# Tuning an antibody against a DUF427 protein

The target is a DUF427 domain-containing protein from Devosia.

Target sequence: MQPHSKTSDFTIAPVEGRVHIVVDDAQIIDSRRALRLERPGAPARIYVPMEDIRSDLLLATDERRQTELGEVHLYTVRTATATVENAAEYVSEPAPGVETLRDHVHFLDDKARCEISPV

Starting antibody Fv: VH: EVQLVESGAEVKKPGASVKVSCKASGYTFTDHLIHWVRQAPGQRLEWMGWIIPNVGLAKYSQKFQDRVTITRDTSASTAYMELSSLRSEDTAIYYCARRTVIPSRRRPGDYVALLDYWGQGTLVTVSS VL: QSALTQPASVSGSPGQSITISCTGTSSDIEDFDDVSWFQQHPGKAPKLMLYDVSTRPSGVSSRFSGSKSGNTASLTISGLQAEDEADYYCSSTAEGNRFVFGGGTKLTVL

Predicted structure:
């Protein structure tokens, strides 16, 4: 079994359009370089480059998780009006087969809203 | 109380490298990006790159990408910029600057980025 | 390629108002919505005077004001004083958290 080398289960492709991540009615990120991760039987995930995030609003936590995509580091989002704990996963050490996700961030669907709009 | 204090002036020969430090105080170092900007005598401000101190990810302008390395030491609250293969045209004052992101008053729900605090500048002179 | 265009120099007499323009001319500048202005005296680091077009940081005199129309931002200094003689730079953000600077304007107080 090759758990991190089975890239045929994952499709990674650029998102067409602009991606906005919204927390507590505040836009945290506006990116035209987001990636969509898909695999059969699972909801798509949106990953945005860390460099496109207004990172003054991201606070590192002590939490790291090993996932099928590799090691992720959890971040808290702090806006002017809200603190949303463990709202984002930063891909620091991607697994084999998903190397393009290095230095990208996925915002958890139950803690942030991802909006995609045409250019 | 926010301060960025840079290392002292340097005199270098062509082909050498220089490493400028930028020590931050008065805020949580990992909450803000640090940008590096240089200014040759009589010239405009020129953006060189930035670092996210929390994770160590740095990005460079295309002009400097082959010669610049930006790093940090979070335990010392210090960022570094190293420029290699120095030429006479690299003679300049090198600044570090802190990026802050705050709510826009003009566009509710949006944020703006600003360079609110700057180091005093480090003069690097490259002469043969 | 991003560029912010400023006049090379402006001048004014004490007590007058002067205006320095900054025009965005590149597609690399996102909506040209977050213009900042810096003052730089000789031998000194730049000092942030305005951000978000018109907002003053704490400690900056109300004589400094800003506005924007389309792709042109303006810094206005009223009640011009000798210590206002300096170089002035506009900046804007670009993709990837980059900052782009104008070429600078030398203000001379006559």
């Amino acid at each position: 079994m090759q758990p991190h080398s089975k890239t045929s289960d994952f499709t990674i492709a650029p998102v067409e359009g602009r991606v906005h991540i919204v927390v507590d009615d505040a836009q945290i990120i506006d990116s035209r370089r987001a990636l969509r991760l898909e695999r059969p039987g699972a909801p798509a995930r949106i990953y945005v480059p860390m460099e496109d995030i207004r990172s003054d609003l991201l606070l590192a936590t002590d939490e790291r998780r090993q996932t099928e995509l590799g090691e992720v580091h959890l971040y808290t989002v702090r806006t002017a009006t809200a603190t949303v704990e463990n709202a984002a996963e930063y891909v620091s050490e991607p697994a084999p087969g998903v190397e393009t996700l290095r230095d990208h961030v996925h915002f958890l669907d139950d803690k942030a809203r991802c909006e995609i709009s045409p250019v | 109380e926010v301060q960025l204090v840079e290392s002292g002036a340097e005199v270098k020969k062509p082909g050498a490298s220089v490493k400028v430090s930028c020590k931050a105080s008065g805020y949580t170092f990992t909450d803000h990006l640090i940008h590096w900007v240089r200014q040759a005598p009589g010239q405009r401000l020129e953006w060189m790159g930035w670092i996210i101190p929390n994770v160590g990810l740095a990005k460079y302008s295309q002009k400097f990408q082959d010669r610049v390395t930006i790093t940090r030491d979070t335990s010392a609250s210090t960022a570094y910029m190293e420029l290699s293969s120095l030429r006479s045209e690299d003679t300049a004052i090198y600044y570090c600057a802190r990026r802050t992101v705050i709510p826009s008053r003009r566009r509710p729900g949006d944020y703006v980025a600003l360079l609110d605090y700057w180091g005093q500048g480090t003069l690097v002179t490259v002469s043969s | 390629q991003s560029a912010l265009t400023q006049p090379a120099s402006v001048s004014g007499s004490p007590g007058q108002s002067i205006t320095i323009s900054c025009t965005g001319t590149s597609s690399d500048i996102e909506d040209f919505d977050d213009v900042s202005w810096f003052q730089q005296h000789p031998g000194k680091a730049p000092k942030l005077m305005l951000y978000d077009v018109s907002t003053r940081p704490s400690g900056v005199s109300s004589r400094f004001s800003g506005s924007k129309s389309g792709n042109t931002a303006s810094l206005t200094i009223s009640g011009l004083q000798a210590e206002d003689e300096a170089d002035y730079y506009c900046s804007s953000t670009a993709e990837g958290n980059r900052f782009v600077f104008g070429g600078g304007t030398k203000l001379t107080v006559l």

Nothing here comes from an assay: the structures and all effects on binding are a model's predictions.

## Around the target's M50–L57 stretch

The first mutant is H:D31→Y/H:K59→Y/L:G96→V (H: and L: mark the antibody's heavy and light chains, each numbered sequentially, and target residues have no prefix). With it, the binder is predicted to hold the target far less firmly. In the starting design, H:K59 lies against E51 and forms a salt bridge with it, while H:D31 and L:G96 only graze the target. Losing that charge pair is a plausible cause, but the mutant cannot be placed reliably, so the blame is unclear. The starting design remains the parent.

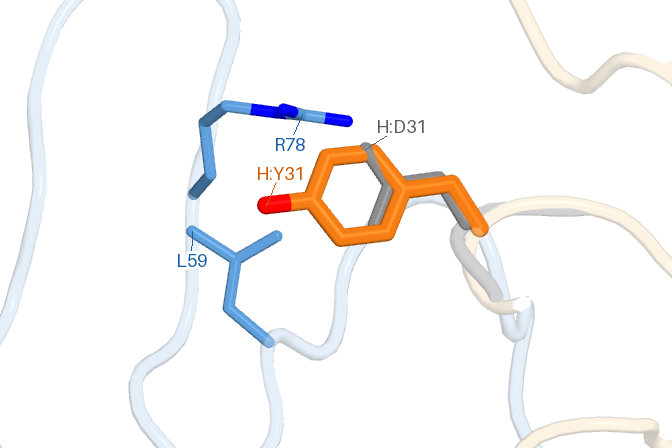
H:D31→Y near target L59 and R78, with the old side chain in gray, the new one in orange and target residues in blue. Throughout, dashed lines are the polar contacts of just the one model drawn; the text follows the consensus of the predictions, so the two can differ.

Introduced into CDR-H1, H:L33→N is a predicted improvement for binding. The leucine only brushes S55 and D56, on a helical part of the target, whereas the asparagine hydrogen-bonds to both. An amide of similar size probably suits a hydroxyl and a carboxylate better than a hydrocarbon does. Elsewhere, H:I52 settles against S55 and H:D110 gains a salt bridge with R54. This mutant becomes the parent.

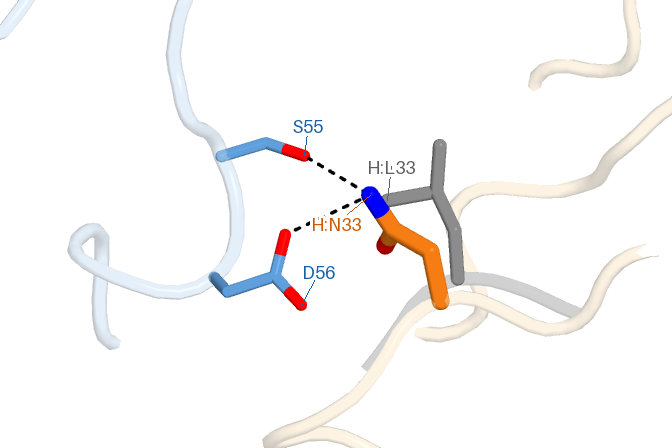
H:L33→N beside target S55 and D56.

What H:I52→T/L:G96→D does to modelled binding is reduce it sharply. In the parent, H:I52 of CDR-H2 rests on M50 and S55, and L:G96 of CDR-L3 skims R33, E51 and D52. Threonine offers the methionine less nonpolar surface, and aspartate would bring negative charge near acidic residues. Either could hurt, though there is no trustworthy complex to check.

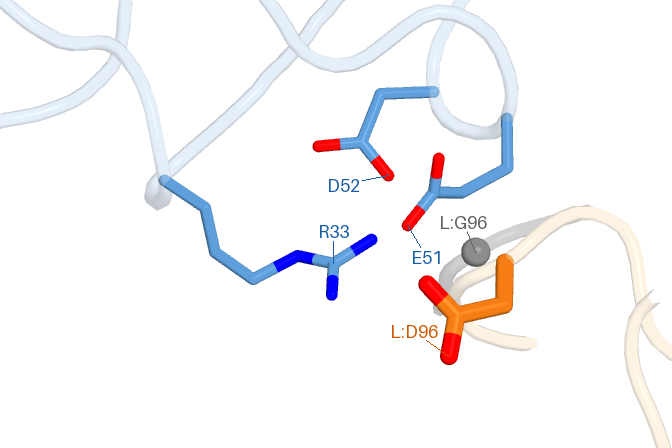
L:G96→D, overlaid on the parent's pose, with target R33, E51 and D52.

With H:L57→W, the binder is expected to grip much more weakly. This CDR-H2 leucine fits against M50 and D103. The model finds no convincing arrangement for the mutant, which suggests that the spot cannot take an indole ring, hydrophobic though it is.

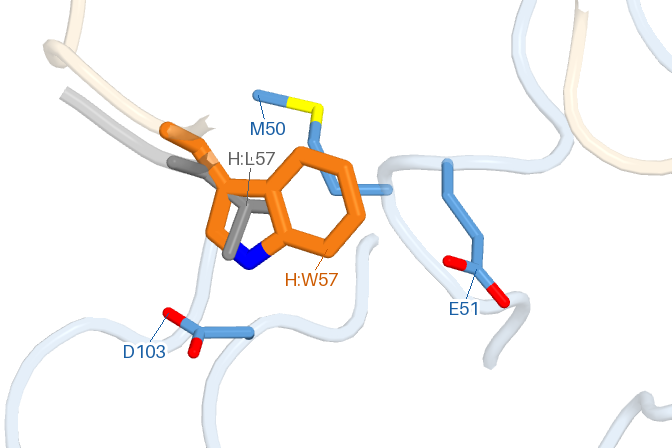
H:L57→W with target M50, E51 and D103.

In CDR-H3, H:R99→Y is a setback for predicted binding. The arginine forms a salt bridge with D56, while the tyrosine makes only glancing contact with R54 and D56. H:I52 also leaves S55, and H:D110 loses its bridge to R54. The cost may come from accommodating a rigid ring as much as from removing the charge.

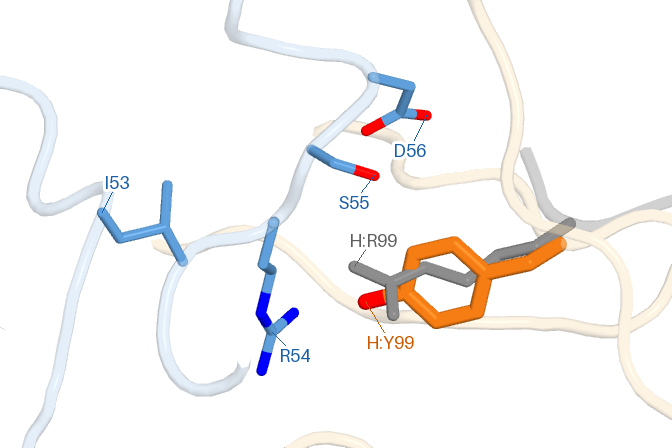
H:R99→Y alongside target I53, R54, S55 and D56.

Relative to the parent, H:K59→R/H:Y111→R greatly reduces computed binding. Arginine could in principle keep the lysine's pairing with E51. The more drastic swap is in CDR-H3, where H:Y111 nestles against target A26, R54 and L57 and hydrogen-bonds to the A80 backbone. A cation there might repel R54, but that is a guess, since the mutant has no dependable structure.

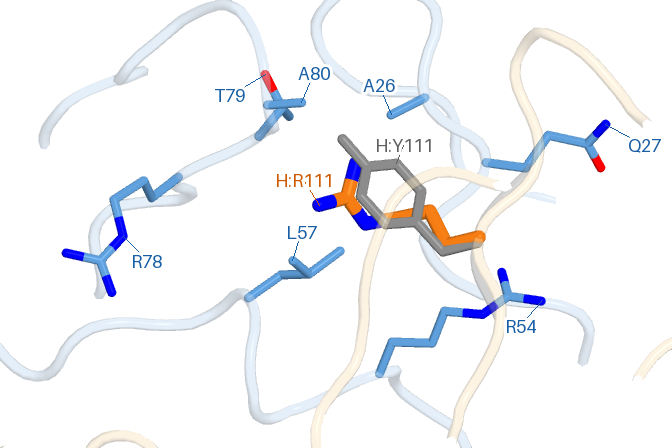
H:Y111→R, overlaid on the parent's pose, among target A26, R54, L57, T79 and A80.

With H:W50→Y, the binder holds the target less firmly in the model. The tryptophan, in CDR-H2, lies against E51, which the smaller tyrosine hardly reaches. H:V55 picks up M50, but CDR-H3 loosens: H:G109 loses its backbone hydrogen bond to Q27, H:D110 its bridge to R54, and H:Y111 its contact with A26. The broad indole may help seat the whole interface.

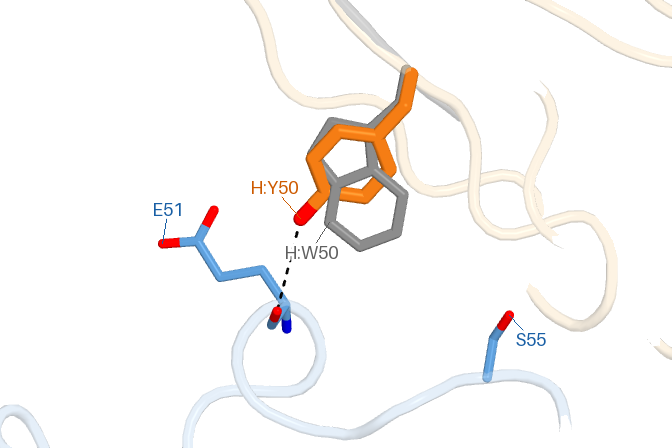
H:W50→Y next to target E51 and S55.

## R54 and the neighbouring loop and strands

The pair H:D110→T/L:D34→E is a predicted gain for binding. In the parent, R54 forms its salt bridge with H:D110, and L:D34 in CDR-L1 has no lasting contact. In the mutant, the longer L:E34 takes over the bridge, leaving H:T110 lightly touching Q27. H:Y111 stops leaning on R54, and H:N54 gains a hydrogen bond to the L58 backbone. R54 may be better served from the light chain, although neither mutation is tested alone. Both are carried forward in the new parent.

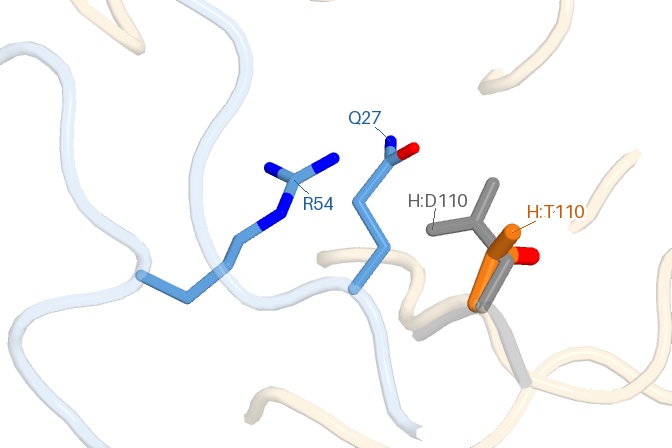
H:D110→T with target Q27 and R54.

The computed effect of H:D31→E/H:N54→F/H:Y111→F is a large drop in binding. H:E31 keeps the parent's salt bridge to R78 and adds contact with L59. H:F54 trades the hydrogen bond to L58 for packing against S55, L58 and Y75. H:F111 stays on target L57 and reaches A26, but leaves T79 and has no hydroxyl to offer the A80 backbone. The added packing apparently fails to make up for the lost hydrogen bonds.

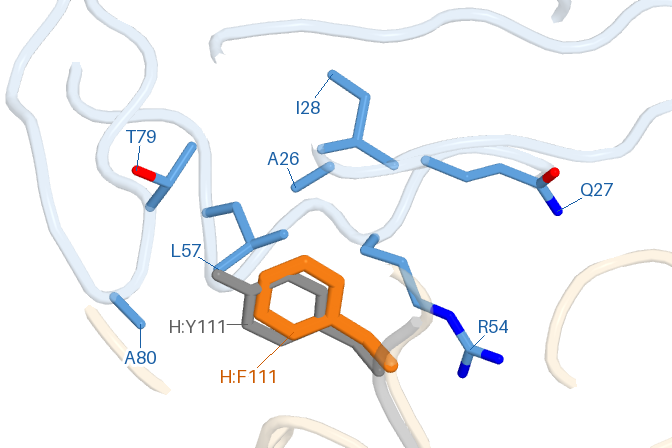
H:Y111→F amid target A26, R54, L57, T79 and A80.

With H:N54→F/H:T100→S, the predicted hold is weaker. The phenylalanine, in CDR-H2, again gives up the bond to L58, this time lying across L58, A60 and Y75. In CDR-H3, H:T100 has no stable contact and its replacement only skims D56. Backbone hydrogen bonds from H:N33 to D56 and from H:Y111 to R54 also disappear, so one or both mutations may disturb the fit farther away.

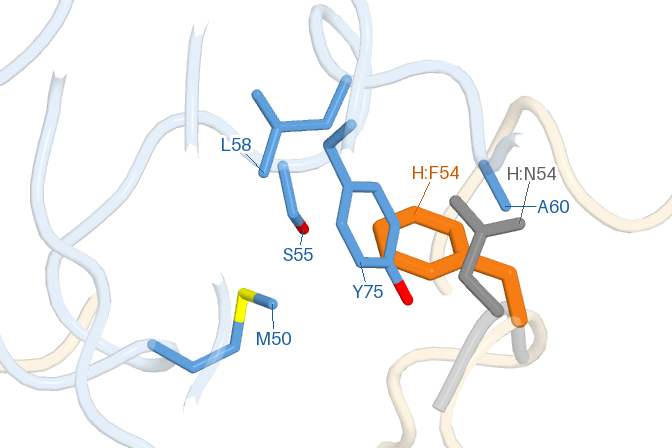
H:N54→F near target S55, L58, A60 and Y75.

Introduced together, H:V101→L/H:Y111→N/L:N97→L is a major setback for modelled binding. H:V101 sits against target R54, D56 and L57, of which leucine keeps only R54. H:N111 abandons the tyrosine's site for Q27 and D30. In CDR-L3, L:N97 hydrogen-bonds to the backbone of E51, D52 and I53, which a leucine side chain cannot do, and L:L97 merely rests on E51. The antibody shifts on the target and H:N33 loses its bonds to D56, so no single cause stands out.

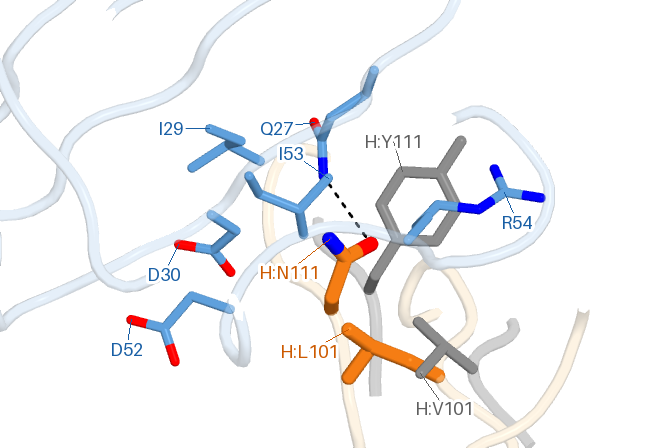
H:Y111→N and H:V101→L, with the parent overlaid on the new pose, near target Q27, D30 and R54.

## CDR-H2 and its flanking loops

What H:N54→Y/H:L57→H/H:R99→N does to predicted binding is cut it steeply. H:Y54 exchanges the L58 bond for contact with L59 and A60 and a hydrogen bond to the A60 backbone. H:H57 keeps D103 but loses M50, and H:N99 replaces the D56 salt bridge with a hydrogen bond. H:N33 also loses a bond to D56, and H:V55 comes off Y90. Reduced nonpolar contact with M50 and Y90 is one possible explanation.

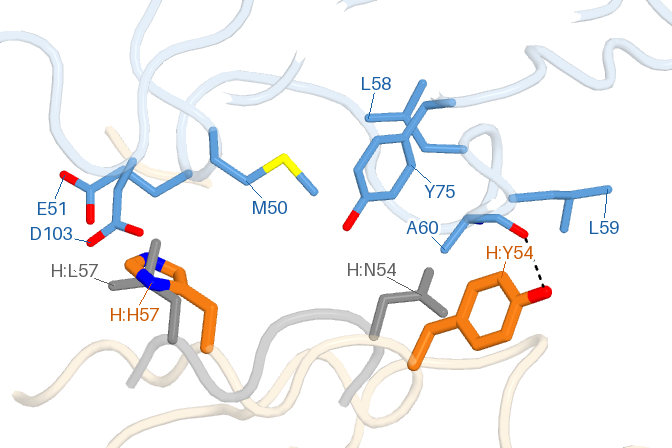
H:N54→Y and H:L57→H with target M50, L58, L59, A60 and D103.

With H:N54→S, the binder is expected to hold the target about as firmly as before. Serine drops the hydrogen bond to L58 and only grazes A60 and Y75. That bond therefore seems dispensable, and any harm from the aromatic replacements is more likely due to their bulk. The parent keeps its asparagine.

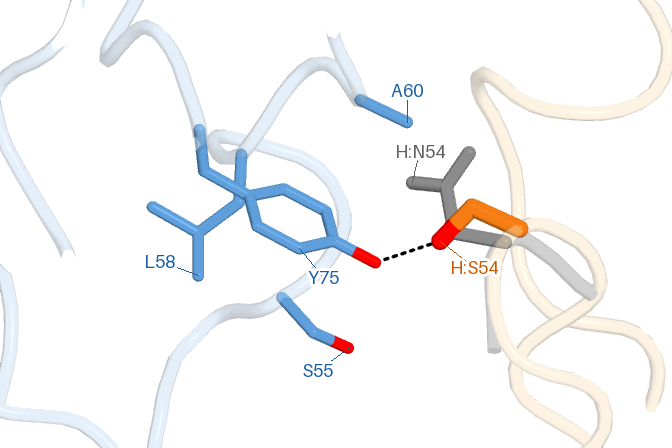
H:N54→S beside target S55, L58, A60 and Y75.

The combination H:I52→V/H:Y111→H is a severe setback in the prediction. Valine shortens a side chain that rests on S55. Histidine is smaller and more polar than tyrosine, and may be unable to cover target L57 and T79 while reaching the A80 backbone. The mutant's placement is too uncertain to show which matters.

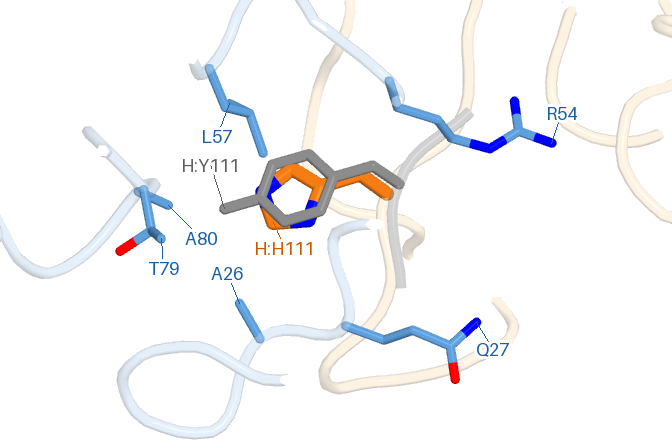
H:Y111→H among target A26, R54, L57, T79 and A80.

Compared with the parent, H:N54→Q/H:L57→E/H:G109→W lowers computed binding by a wide margin. H:Q54 hydrogen-bonds to the backbone of S55 and A60 as well as L58. H:W109 retains the glycine's main-chain bond with Q27 and adds contact with D25. H:E57, however, loses M50 and puts a carboxylate beside D103. That repulsion is the most obvious suspect, though it is not tested separately.

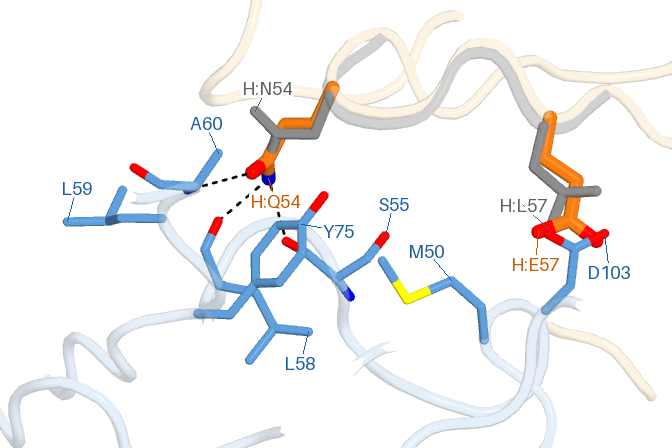
H:N54→Q and H:L57→E with target M50, S55, L58, A60 and D103.

With H:D31→E/H:V55→P/H:R99→I, the binder is predicted to hold the target more firmly. The longer H:E31 keeps the R78 salt bridge and reaches L59. H:P55 stays on Y90 but gives up the valine's contact with Y75. H:I99 scarcely meets D56, so the arginine's salt bridge is gone, but so is its positive charge close to R54. Meanwhile, H:N54 swaps its L58 bond for a backbone hydrogen bond to Y75, H:T110 settles onto Q27, and H:N33 loses its side-chain bond to D56. Relieved repulsion, extra packing and a stiffer CDR-H2 could each contribute. All three mutations are kept.

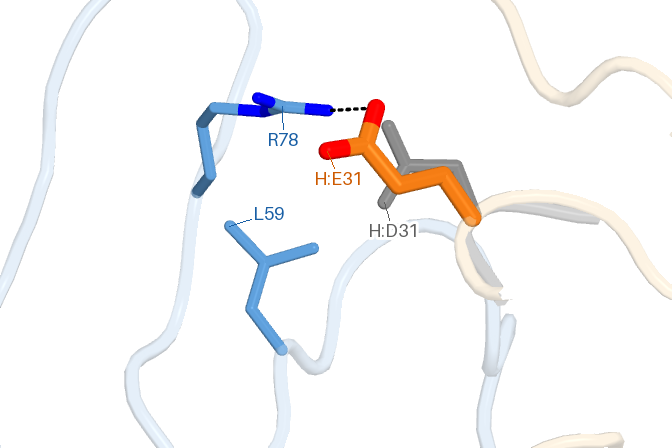
H:D31→E next to target L59 and R78.

## The assembled interface

That mutant is the best design overall, with predicted binding far better than at the start. It carries H:D31→E/H:L33→N/H:V55→P/H:R99→I/H:D110→T/L:D34→E.

Final sequence: VH: EVQLVESGAEVKKPGASVKVSCKASGYTFTEHNIHWVRQAPGQRLEWMGWIIPNPGLAKYSQKFQDRVTITRDTSASTAYMELSSLRSEDTAIYYCARITVIPSRRRPGTYVALLDYWGQGTLVTVSS VL: QSALTQPASVSGSPGQSITISCTGTSSDIEDFDEVSWFQQHPGKAPKLMLYDVSTRPSGVSSRFSGSKSGNTASLTISGLQAEDEADYYCSSTAEGNRFVFGGGTKLTVL

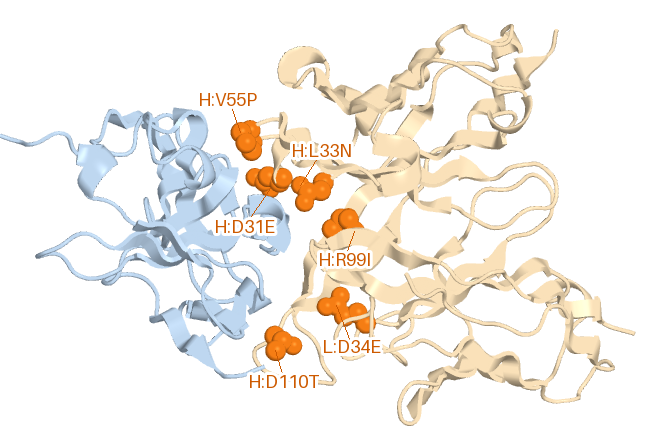
The final complex, with the target in pale blue, the binder in pale orange and side chains that differ from the start as orange spheres.

## What this target wants from a binder

Along the target's M50–L57 stretch, the predictions favor well-placed polar partners. The clearest case is a small amide at H:33 facing S55 and D56, the only gain traced to a single mutation. The favored design also offers H:K59 to E51, L:E34 to R54, and the amide of L:N97 to the target's backbone. H:99 need not be charged: isoleucine appears in the best combination, although tyrosine alone is a predicted loss.

Around these, the predictions favor nonpolar side chains of the right size: tryptophan at H:50 against E51, H:I52 and H:L57 on M50, valine or proline at H:55 on Y90, and H:V101 against target R54, D56 and L57. Farther out, they favor an acid at H:31 for R78 and tyrosine at H:111, whose ring covers target L57 and T79 while its hydroxyl reaches the A80 backbone. Every mutant lacking that tyrosine fares far worse in the model, although each carries other mutations too.

The predictions argue against a smaller ring at H:50 and a bulky one at H:57. Less certainly, because the evidence comes from combined mutations, they also disfavor polar or acidic residues at H:57 and large ones at H:54, where asparagine or serine is enough. Extra contacts are a poor guide in themselves, since several mutants gain them while losing predicted binding.